# Substitutions in a nanobody directed at a halobacterial output domain

The binder covers a largely hydrophobic patch on a halobacterial output domain-containing protein from Halorientalis. Helices, loops and neighbouring strands form this surface, with charged residues along its rim. The binder is a 121-residue nanobody (VHH).

Target sequence: MGSDRNDDGGEEGGRFRATWNPDDPDSLTDTIVNTVAEARGVDGMELSELLNDVLDPDALARVLASGSGTVTVTFTLDGQSVTVDSEGSVIVEPAAE

Starting nanobody: QVQLQESGGGLVQPGGSLRLSCAASGRTFRSIADSWFRQAPGKEREFVAVAFRGKSTIFYADSVQGRFTVSRDDAKNTVYLQMNSLKPEDTAVYYCAIDGKTENGEYELYWGQGTQVTVSA

The predicted pose of the binder on its target:
Amino acid sequence: MGSDRNDDGGEEGGRFRATWNPDDPDSLTDTIVNTVAEARGVDGMELSELLNDVLDPDALARVLASGSGTVTVTFTLDGQSVTVDSEGSVIVEPAAE
Amino acid sequence: QVQLQESGGGLVQPGGSLRLSCAASGRTFRSIADSWFRQAPGKEREFVAVAFRGKSTIFYADSVQGRFTVSRDDAKNTVYLQMNSLKPEDTAVYYCAIDGKTENGEYELYWGQGTQVTVSA
Repeated sequence: MGSDRNDDGGEEGGRFRATWNPDDPDSLTDTIVNTVAEARGVDGMELSELLNDVLDPDALARVLASGSGTVTVTFTLDGQSVTVDSEGSVIVEPAAE
Repeated sequence: QVQLQESGGGLVQPGGSLRLSCAASGRTFRSIADSWFRQAPGKEREFVAVAFRGKSTIFYADSVQGRFTVSRDDAKNTVYLQMNSLKPEDTAVYYCAIDGKTENGEYELYWGQGTQVTVSA
């Protein structure tokens, strides 16, 4: 199985992927924070930007769970571009700018 | 009990504009997120936009990005959706959905009754 999730030798690395459960709104916050922390190589408590300062993740999760079809939202947290979709995907990669 | 009432829908030609309003009445609650959804005939309800109280981040569905704007007037307890450059694909019943905390501490997503928007030549 491919192991490019490990950035020890990655050159374009920094892209991390995780899954949140749309039926469990609490899973979104932890998934975003943990994935950004992994991308930064730090503990989640060491992130310099708090998710709750950017948006309300519990409210986002409830709103995403209320629609149908795939909804994708993208924002920046702690220098990382975070893409969340309504089907349970979280993708974190370096911010384009 | 919180009641949401949308208004401002109607028939408009492609390229036109409409401003939807969503007024909340009833029991006091503190809005946390203001969102809009829409449902075209024969389709499932789809996300349009969400804004968060006190936060600068606003999300729009890709299909409406750059054309629609969400805003709120706290004094009137009313949420707006400004829709510009309307396309036939925007034809749907539009629903506001407001996430809020009641006086009892419960989090609830409240839905309006819907307002019809029809974009047709």

Residues are numbered sequentially along each chain, without an antibody numbering scheme. All structures and outcomes here are computed predictions, and none comes from an assay.

In the starting model, binder F52 and F59 in CDR2 lie against target L55 and L60, while K55 and T57 hydrogen-bond to the target backbone. Binder S35, F37, F47 and V50 surround target V63, and D99 in CDR3 forms a salt bridge with target R62. Each mutant carries substitutions in the binder and is compared with the parent, the best design up to that point.

## 1. F52Y, Y107L and L109V

With F52Y in CDR2 and Y107L and L109V in CDR3, predicted affinity falls sharply. The tyrosine keeps target L55, D56 and A59 but loses L60, perhaps because its hydroxyl suits that nonpolar surface poorly. Both new CDR3 side chains touch target R62. Binder K101 gains a salt bridge with target D58, but binder S35, F37 and T57 lose packing. No substitution can be singled out, and the starting design remains the parent.

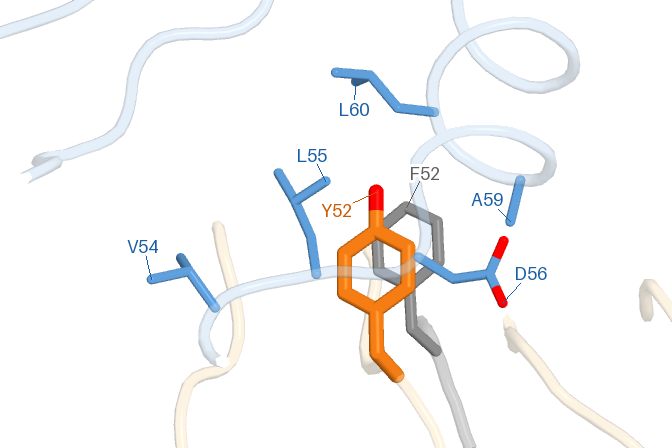
F52Y is shown near target L55, D56, A59 and L60, with the old side chain gray, the new one orange and target residues blue. Each close-up shows one of several predicted models, with close polar atoms joined by dashes; a bond that most other predictions lack is treated as absent in the text.

## 2. S35Y and F52N

The mutant combining S35Y in CDR1 with F52N ranks far worse, and no reliable complex is predicted. Tyrosine may crowd target V63, which the small serine touches, while asparagine offers little nonpolar surface to target L55 and L60. Either could be responsible.

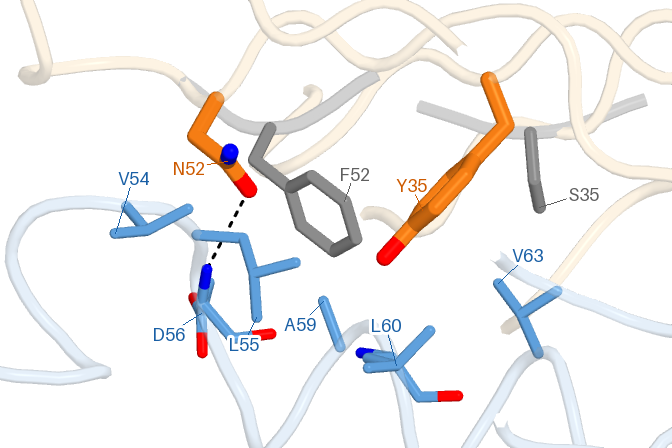
F52N and S35Y are shown with target L55, L60 and V63.

## 3. I32V and K55V

I32V in CDR1 and K55V in CDR2 make the modelled interaction much weaker. The shorter residue 32 only grazes target D56 and A59. Valine at 55 still meets target L55 but cannot reproduce the lysine's hydrogen bond to the backbone of target N52. Binder T57 also loses its bond to target V54, suggesting that this edge of CDR2 loosens.

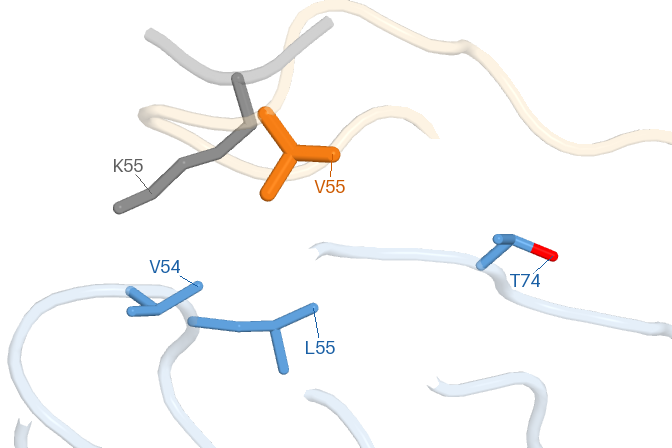
K55V is shown beside target V54, L55 and T74, with the old binder laid onto the new pose.

## 4. F52T and Y107R

Predicted affinity falls steeply with F52T and Y107R. Threonine only brushes target L55 and D56, giving up the ring's contacts with A59 and L60. The new arginine pairs with target D56 but sits near the like charge of target R62. Binder K55 also loses packing, so the added salt bridge appears insufficient compensation.

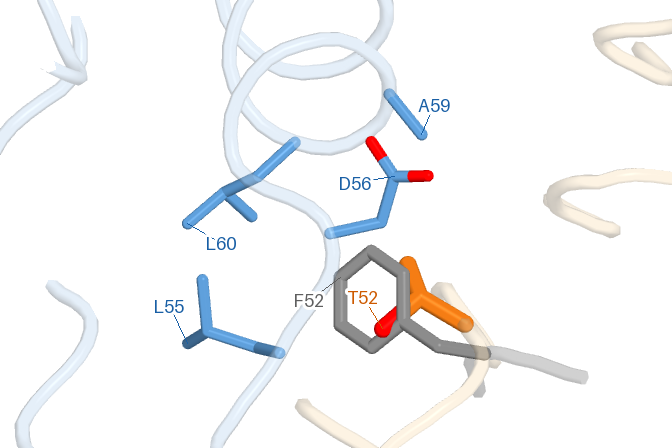
F52T is shown with target L55, D56, A59 and L60.

## 5. T57W

T57W alone, in CDR2, ranks far worse and leaves the binder's placement uncertain. The parent's threonine rests against target V54 and L55 and hydrogen-bonds to the V54 backbone. Tryptophan removes the hydroxyl and is probably too bulky here.

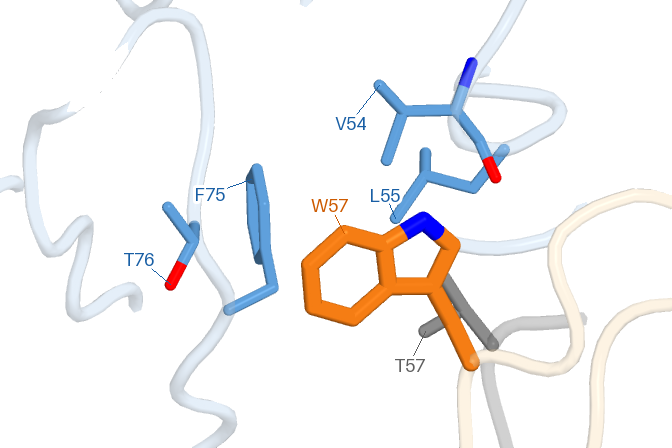
T57W is shown near target V54, L55, F75 and T76.

## 6. I32L, F52R and D99E

Together, I32L, F52R and D99E weaken the modelled interaction greatly, leaving no dependable pose. Leucine reshapes a contact with target D56, and glutamate lengthens the acid that pairs with target R62. Arginine brings charge to target L55 and L60, a plausible but unisolated cause.

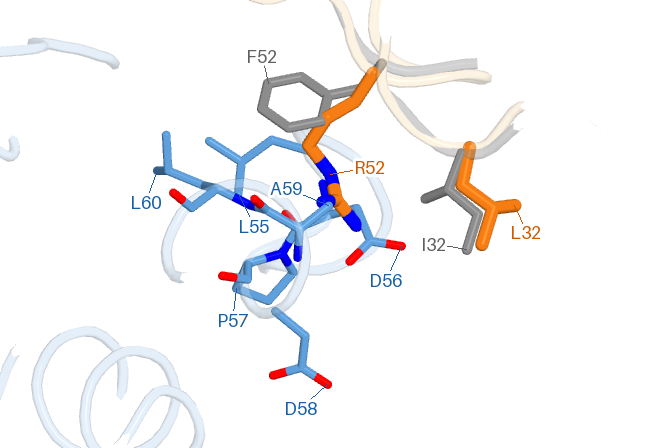
F52R and I32L are shown near target L55, D56 and L60, with the mutant laid onto the parent's pose.

## 7. I32L, F52H and F59Y

The combination of I32L, F52H and F59Y ranks far worse, without a credible docked arrangement. Both CDR2 rings become more polar, which may disfavor their packing against target L55 and L60 and, for residue 59, V73 and F75. A contribution from I32L, beside target D56, cannot be excluded.

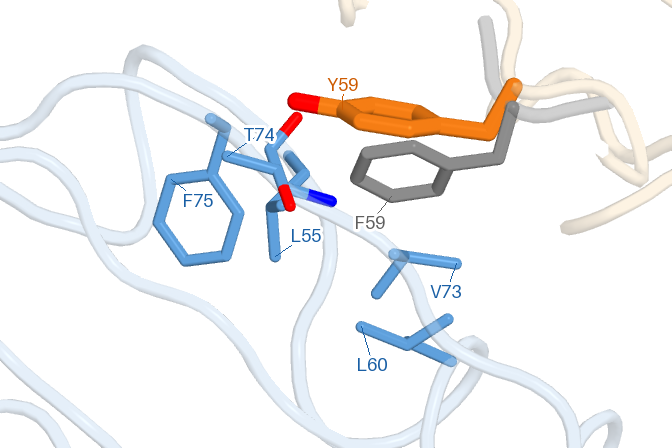
F59Y is shown among target L55, L60, V73 and F75, with the mutant laid onto the parent's pose.

## 8. F52W

With F52W alone, predicted affinity falls drastically and the complex is no longer well defined. Tryptophan is aromatic and largely nonpolar, so those properties are not enough. The space phenylalanine occupies against target L55, D56, A59 and L60 probably cannot take the larger ring.

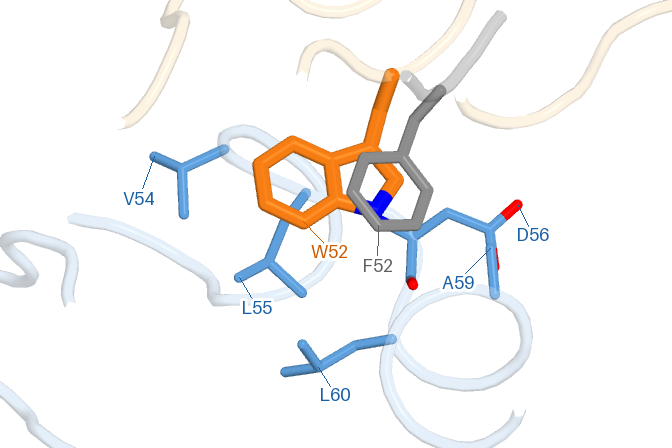
F52W is shown with target L55, D56, A59 and L60.

## 9. I32K and K101R

I32K with K101R in CDR3 makes the modelled interaction stronger. Lysine preserves isoleucine's contact with target D56 and adds a salt bridge to it, despite lying near the positive target R62. Residue 101 has no persistent target contact before or after. The new charge pair is the likelier explanation, although it is not tested alone. This mutant becomes the parent.

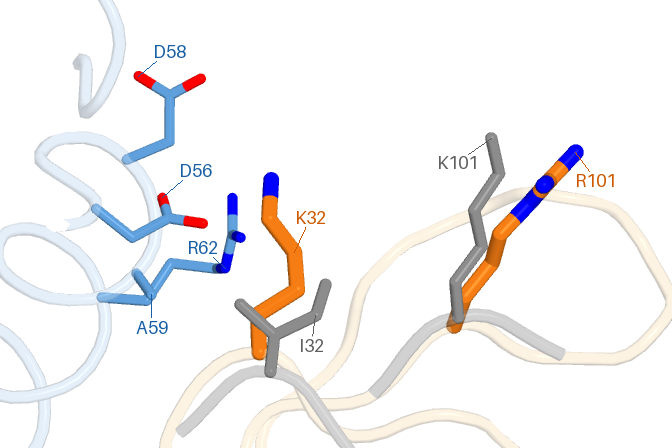
I32K and K101R are shown with target D56, D58, A59 and R62.

## 10. F52V

On the new parent, F52V ranks worse. Valine touches target D56 and L60 but no longer reaches L55 or A59, and binder T57 loses its hydrogen bond to target V54. Since the larger tryptophan also ranks below phenylalanine, the site seems to select for size and shape as well as hydrophobicity.

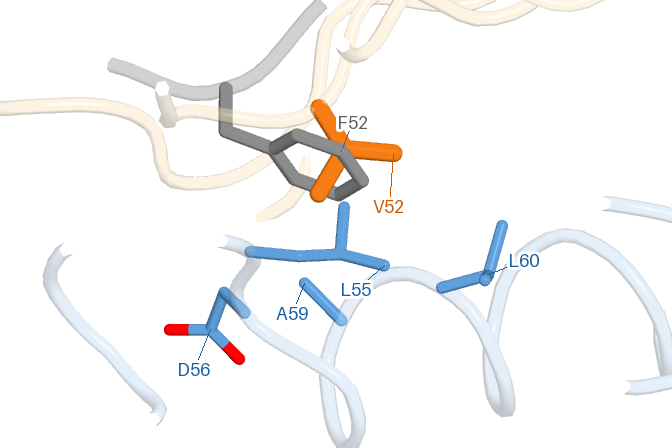
F52V is shown with target L55, D56, A59 and L60.

## 11. F59Y

Predicted affinity falls with F59Y alone. The tyrosine gains a hydrogen bond to the backbone of target V54 and keeps F75, but gives up L55, L60 and V73. Binder F47 picks up target V73, while binder S35, F37 and E44 lose contacts. The hydrogen bond apparently does not repay the lost nonpolar packing.

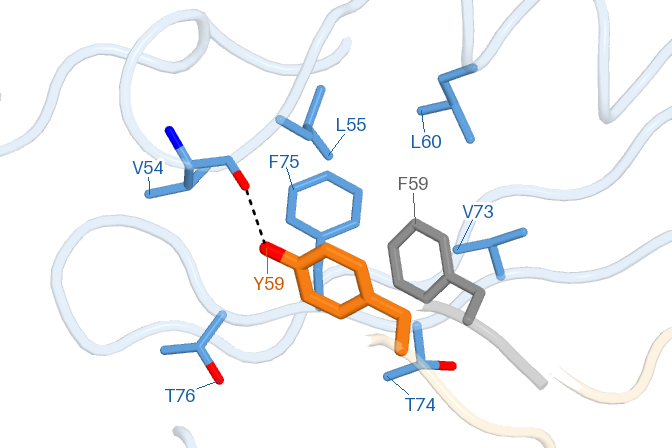
F59Y is shown with target V54, L55, L60, V73 and F75.

## 12. A33L, S35D and L109I

A33L and S35D in CDR1, together with L109I, rank far worse and yield no trustworthy pose. Leucine adds bulk where alanine skims target A59. Aspartate puts a charge beside target V63, and isoleucine alters another contact with that valine. Burying the acid could be costly, but the effects are not separated.

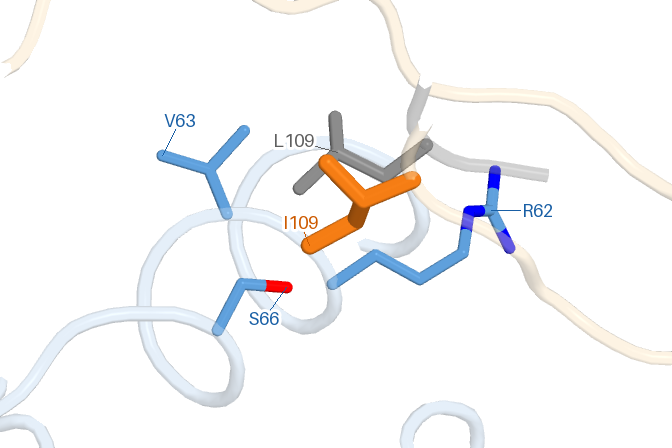
L109I is shown near target R62, V63 and S66, with the mutant laid onto the parent's pose.

## 13. F52V and D99R

The modelled interaction gets far weaker with F52V and D99R, and the binder finds no settled position. F52V alone retains a pose on this parent, which implicates D99R in the further loss. A long, positive side chain replaces the acid paired with target R62, probably causing repulsion or crowding.

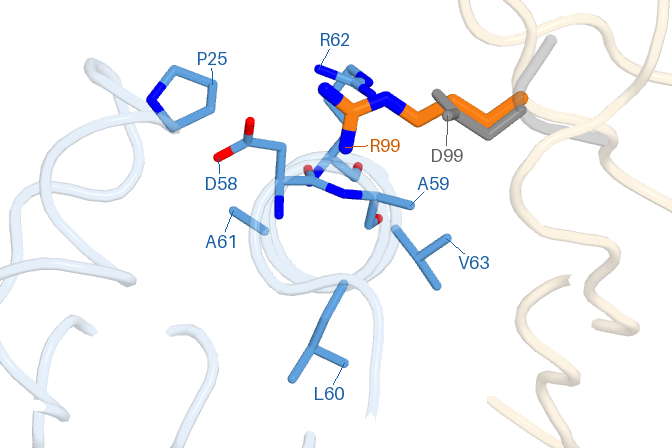
D99R is shown near target D58, A59 and R62, with the mutant laid onto the parent's pose.

## 14. D99P

Predicted affinity rises with D99P alone. Proline keeps the contact with target A59 and gives up the salt bridge to R62, which is therefore dispensable. Binder Y107 gains a hydrogen bond to target D56 and contact with D58, and binder K32 is no longer close to target R62. Binder K55 gains target D53, while F52 loses A59. The compact, rigid proline may hold CDR3 in a more suitable shape. This mutant becomes the parent.

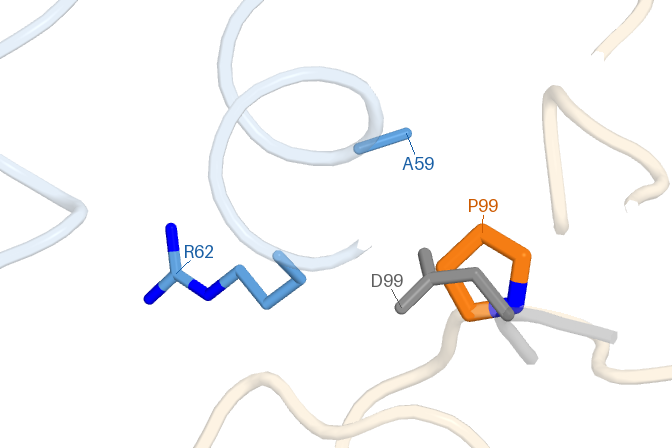
D99P is shown beside target A59 and R62.

## 15. S35M, K55R and P99Y

The mutant carrying S35M, K55R and P99Y ranks far worse. Locally, each larger side chain finds partners: methionine meets target V63, arginine hydrogen-bonds to the backbone of target N52 and L55, and tyrosine reaches target A59 and R62. However, the pose shifts, separating binder F37 from target V63 and S66 and binder K32 from target D56. The combined bulk may displace the framework.

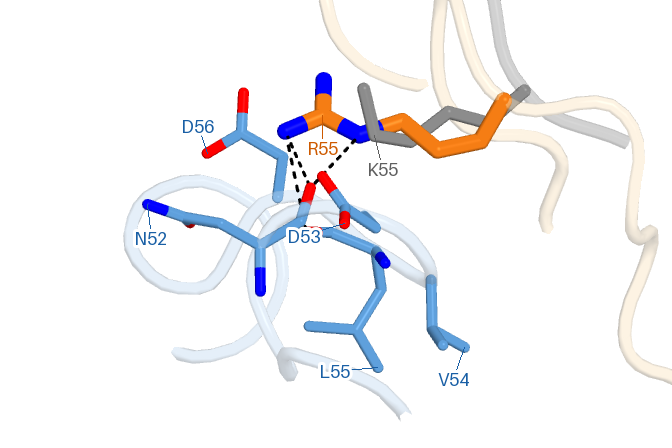
K55R is shown with target N52, D53, V54, L55 and D56.

## 16. S35Q and F59L

S35Q and F59L lower predicted affinity severely, and no convincing complex emerges. Glutamine places a longer polar group near target V63. Leucine stays hydrophobic but may not span target L55, L60, V73 and F75 as phenylalanine does. Their separate shares are unknown.

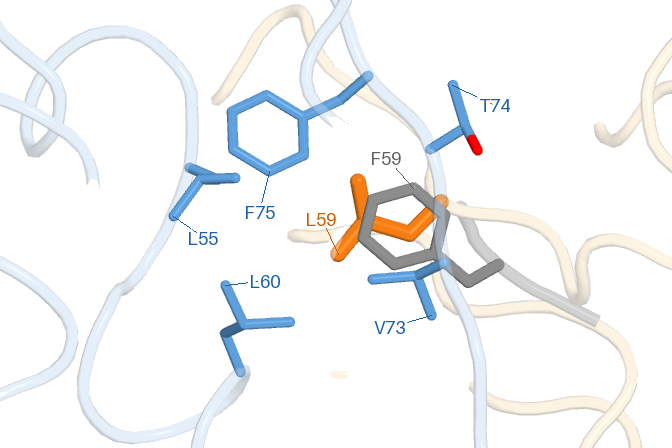
F59L is shown with target L55, L60, V73 and F75.

## 17. G100A, T102V and E106P

With G100A, T102V and E106P, all in CDR3, the modelled interaction gets stronger. None of these positions touches the target consistently before or after, and binder Y107 loses its hydrogen bond to target D56, so the contacts do not explain the gain. Replacing glycine and adding proline may stiffen the loop. All three substitutions pass into the new parent.

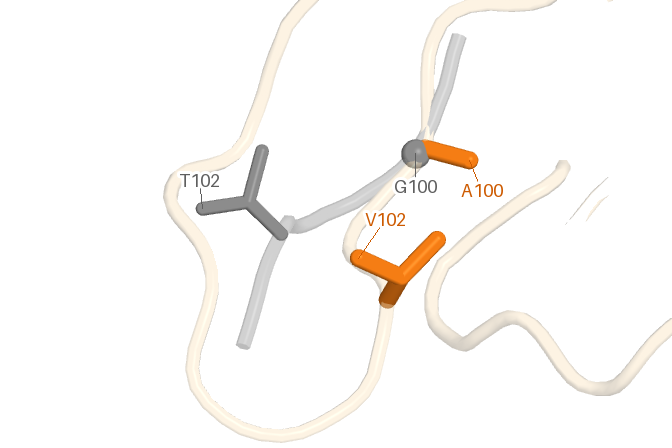
G100A and T102V are shown, with no target residue close enough to be drawn.

## 18. K32M, S35N and F52Y

K32M, S35N and F52Y together rank far worse, leaving the binding mode unresolved. In this parent, K32 makes only marginal contact with target D56, so methionine removes little direct interaction. Larger, polar groups against target V63 and against target L55 and L60 are likelier causes, though neither is isolated.

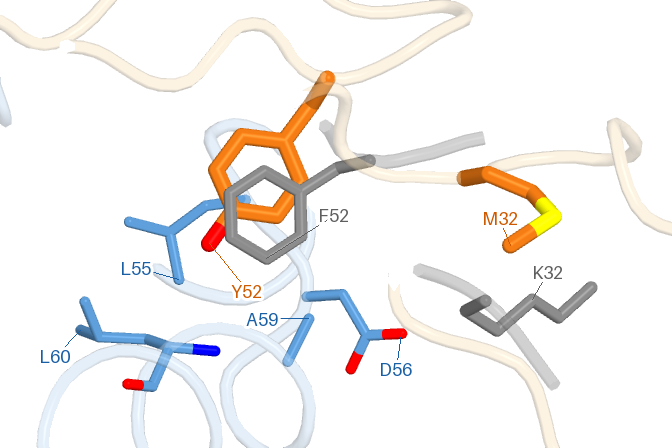
F52Y and K32M are shown with target L55, D56, A59 and L60.

## The final design and what the predictions favor

The best design is mutant 17, carrying I32K, D99P, G100A, K101R, T102V and E106P. It ranks far better than the start, and its interface is predicted with confidence.

Final nanobody: QVQLQESGGGLVQPGGSLRLSCAASGRTFRSKADSWFRQAPGKEREFVAVAFRGKSTIFYADSVQGRFTVSRDDAKNTVYLQMNSLKPEDTAVYYCAIPARVENGPYELYWGQGTQVTVSA

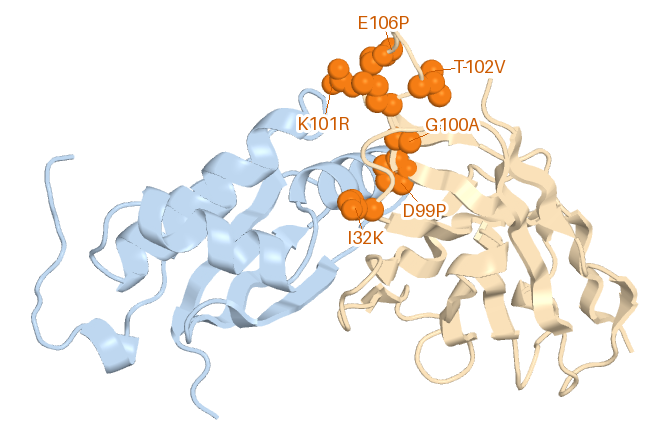
The whole final complex is shown with the target pale blue, the binder pale orange and side chains that differ from the start as orange spheres.

The predictions favor phenylalanine at binder positions 52 and 59, covering target L55, L60, V73 and F75. Beside them, binder K55 and a small, hydroxyl-bearing T57 bond to the backbone of target N52 and V54. Binder F37, F47, V50 and L109 provide nonpolar cover for target V63, alongside a small serine at 35. Every larger residue tried at 35 accompanies a predicted loss, though always with other substitutions. Binder E44, R45 and W111 extend the interface to target S66 and S68, but are never varied.

At the rim, positive binder residues appear to suit the target's aspartates. R30 pairs with target D58 in the final model, although the earlier bridge from K32 to target D56 does not persist. In CDR3, the predictions favor a compact proline at 99 against target A59, retain Y107 against target D58 and R62, and may reward a stiffer loop. They argue against resizing the ring at 52, adding polarity to the hydrophobic patch, placing bulk at 57, or setting a positive charge beside target R62 at position 99.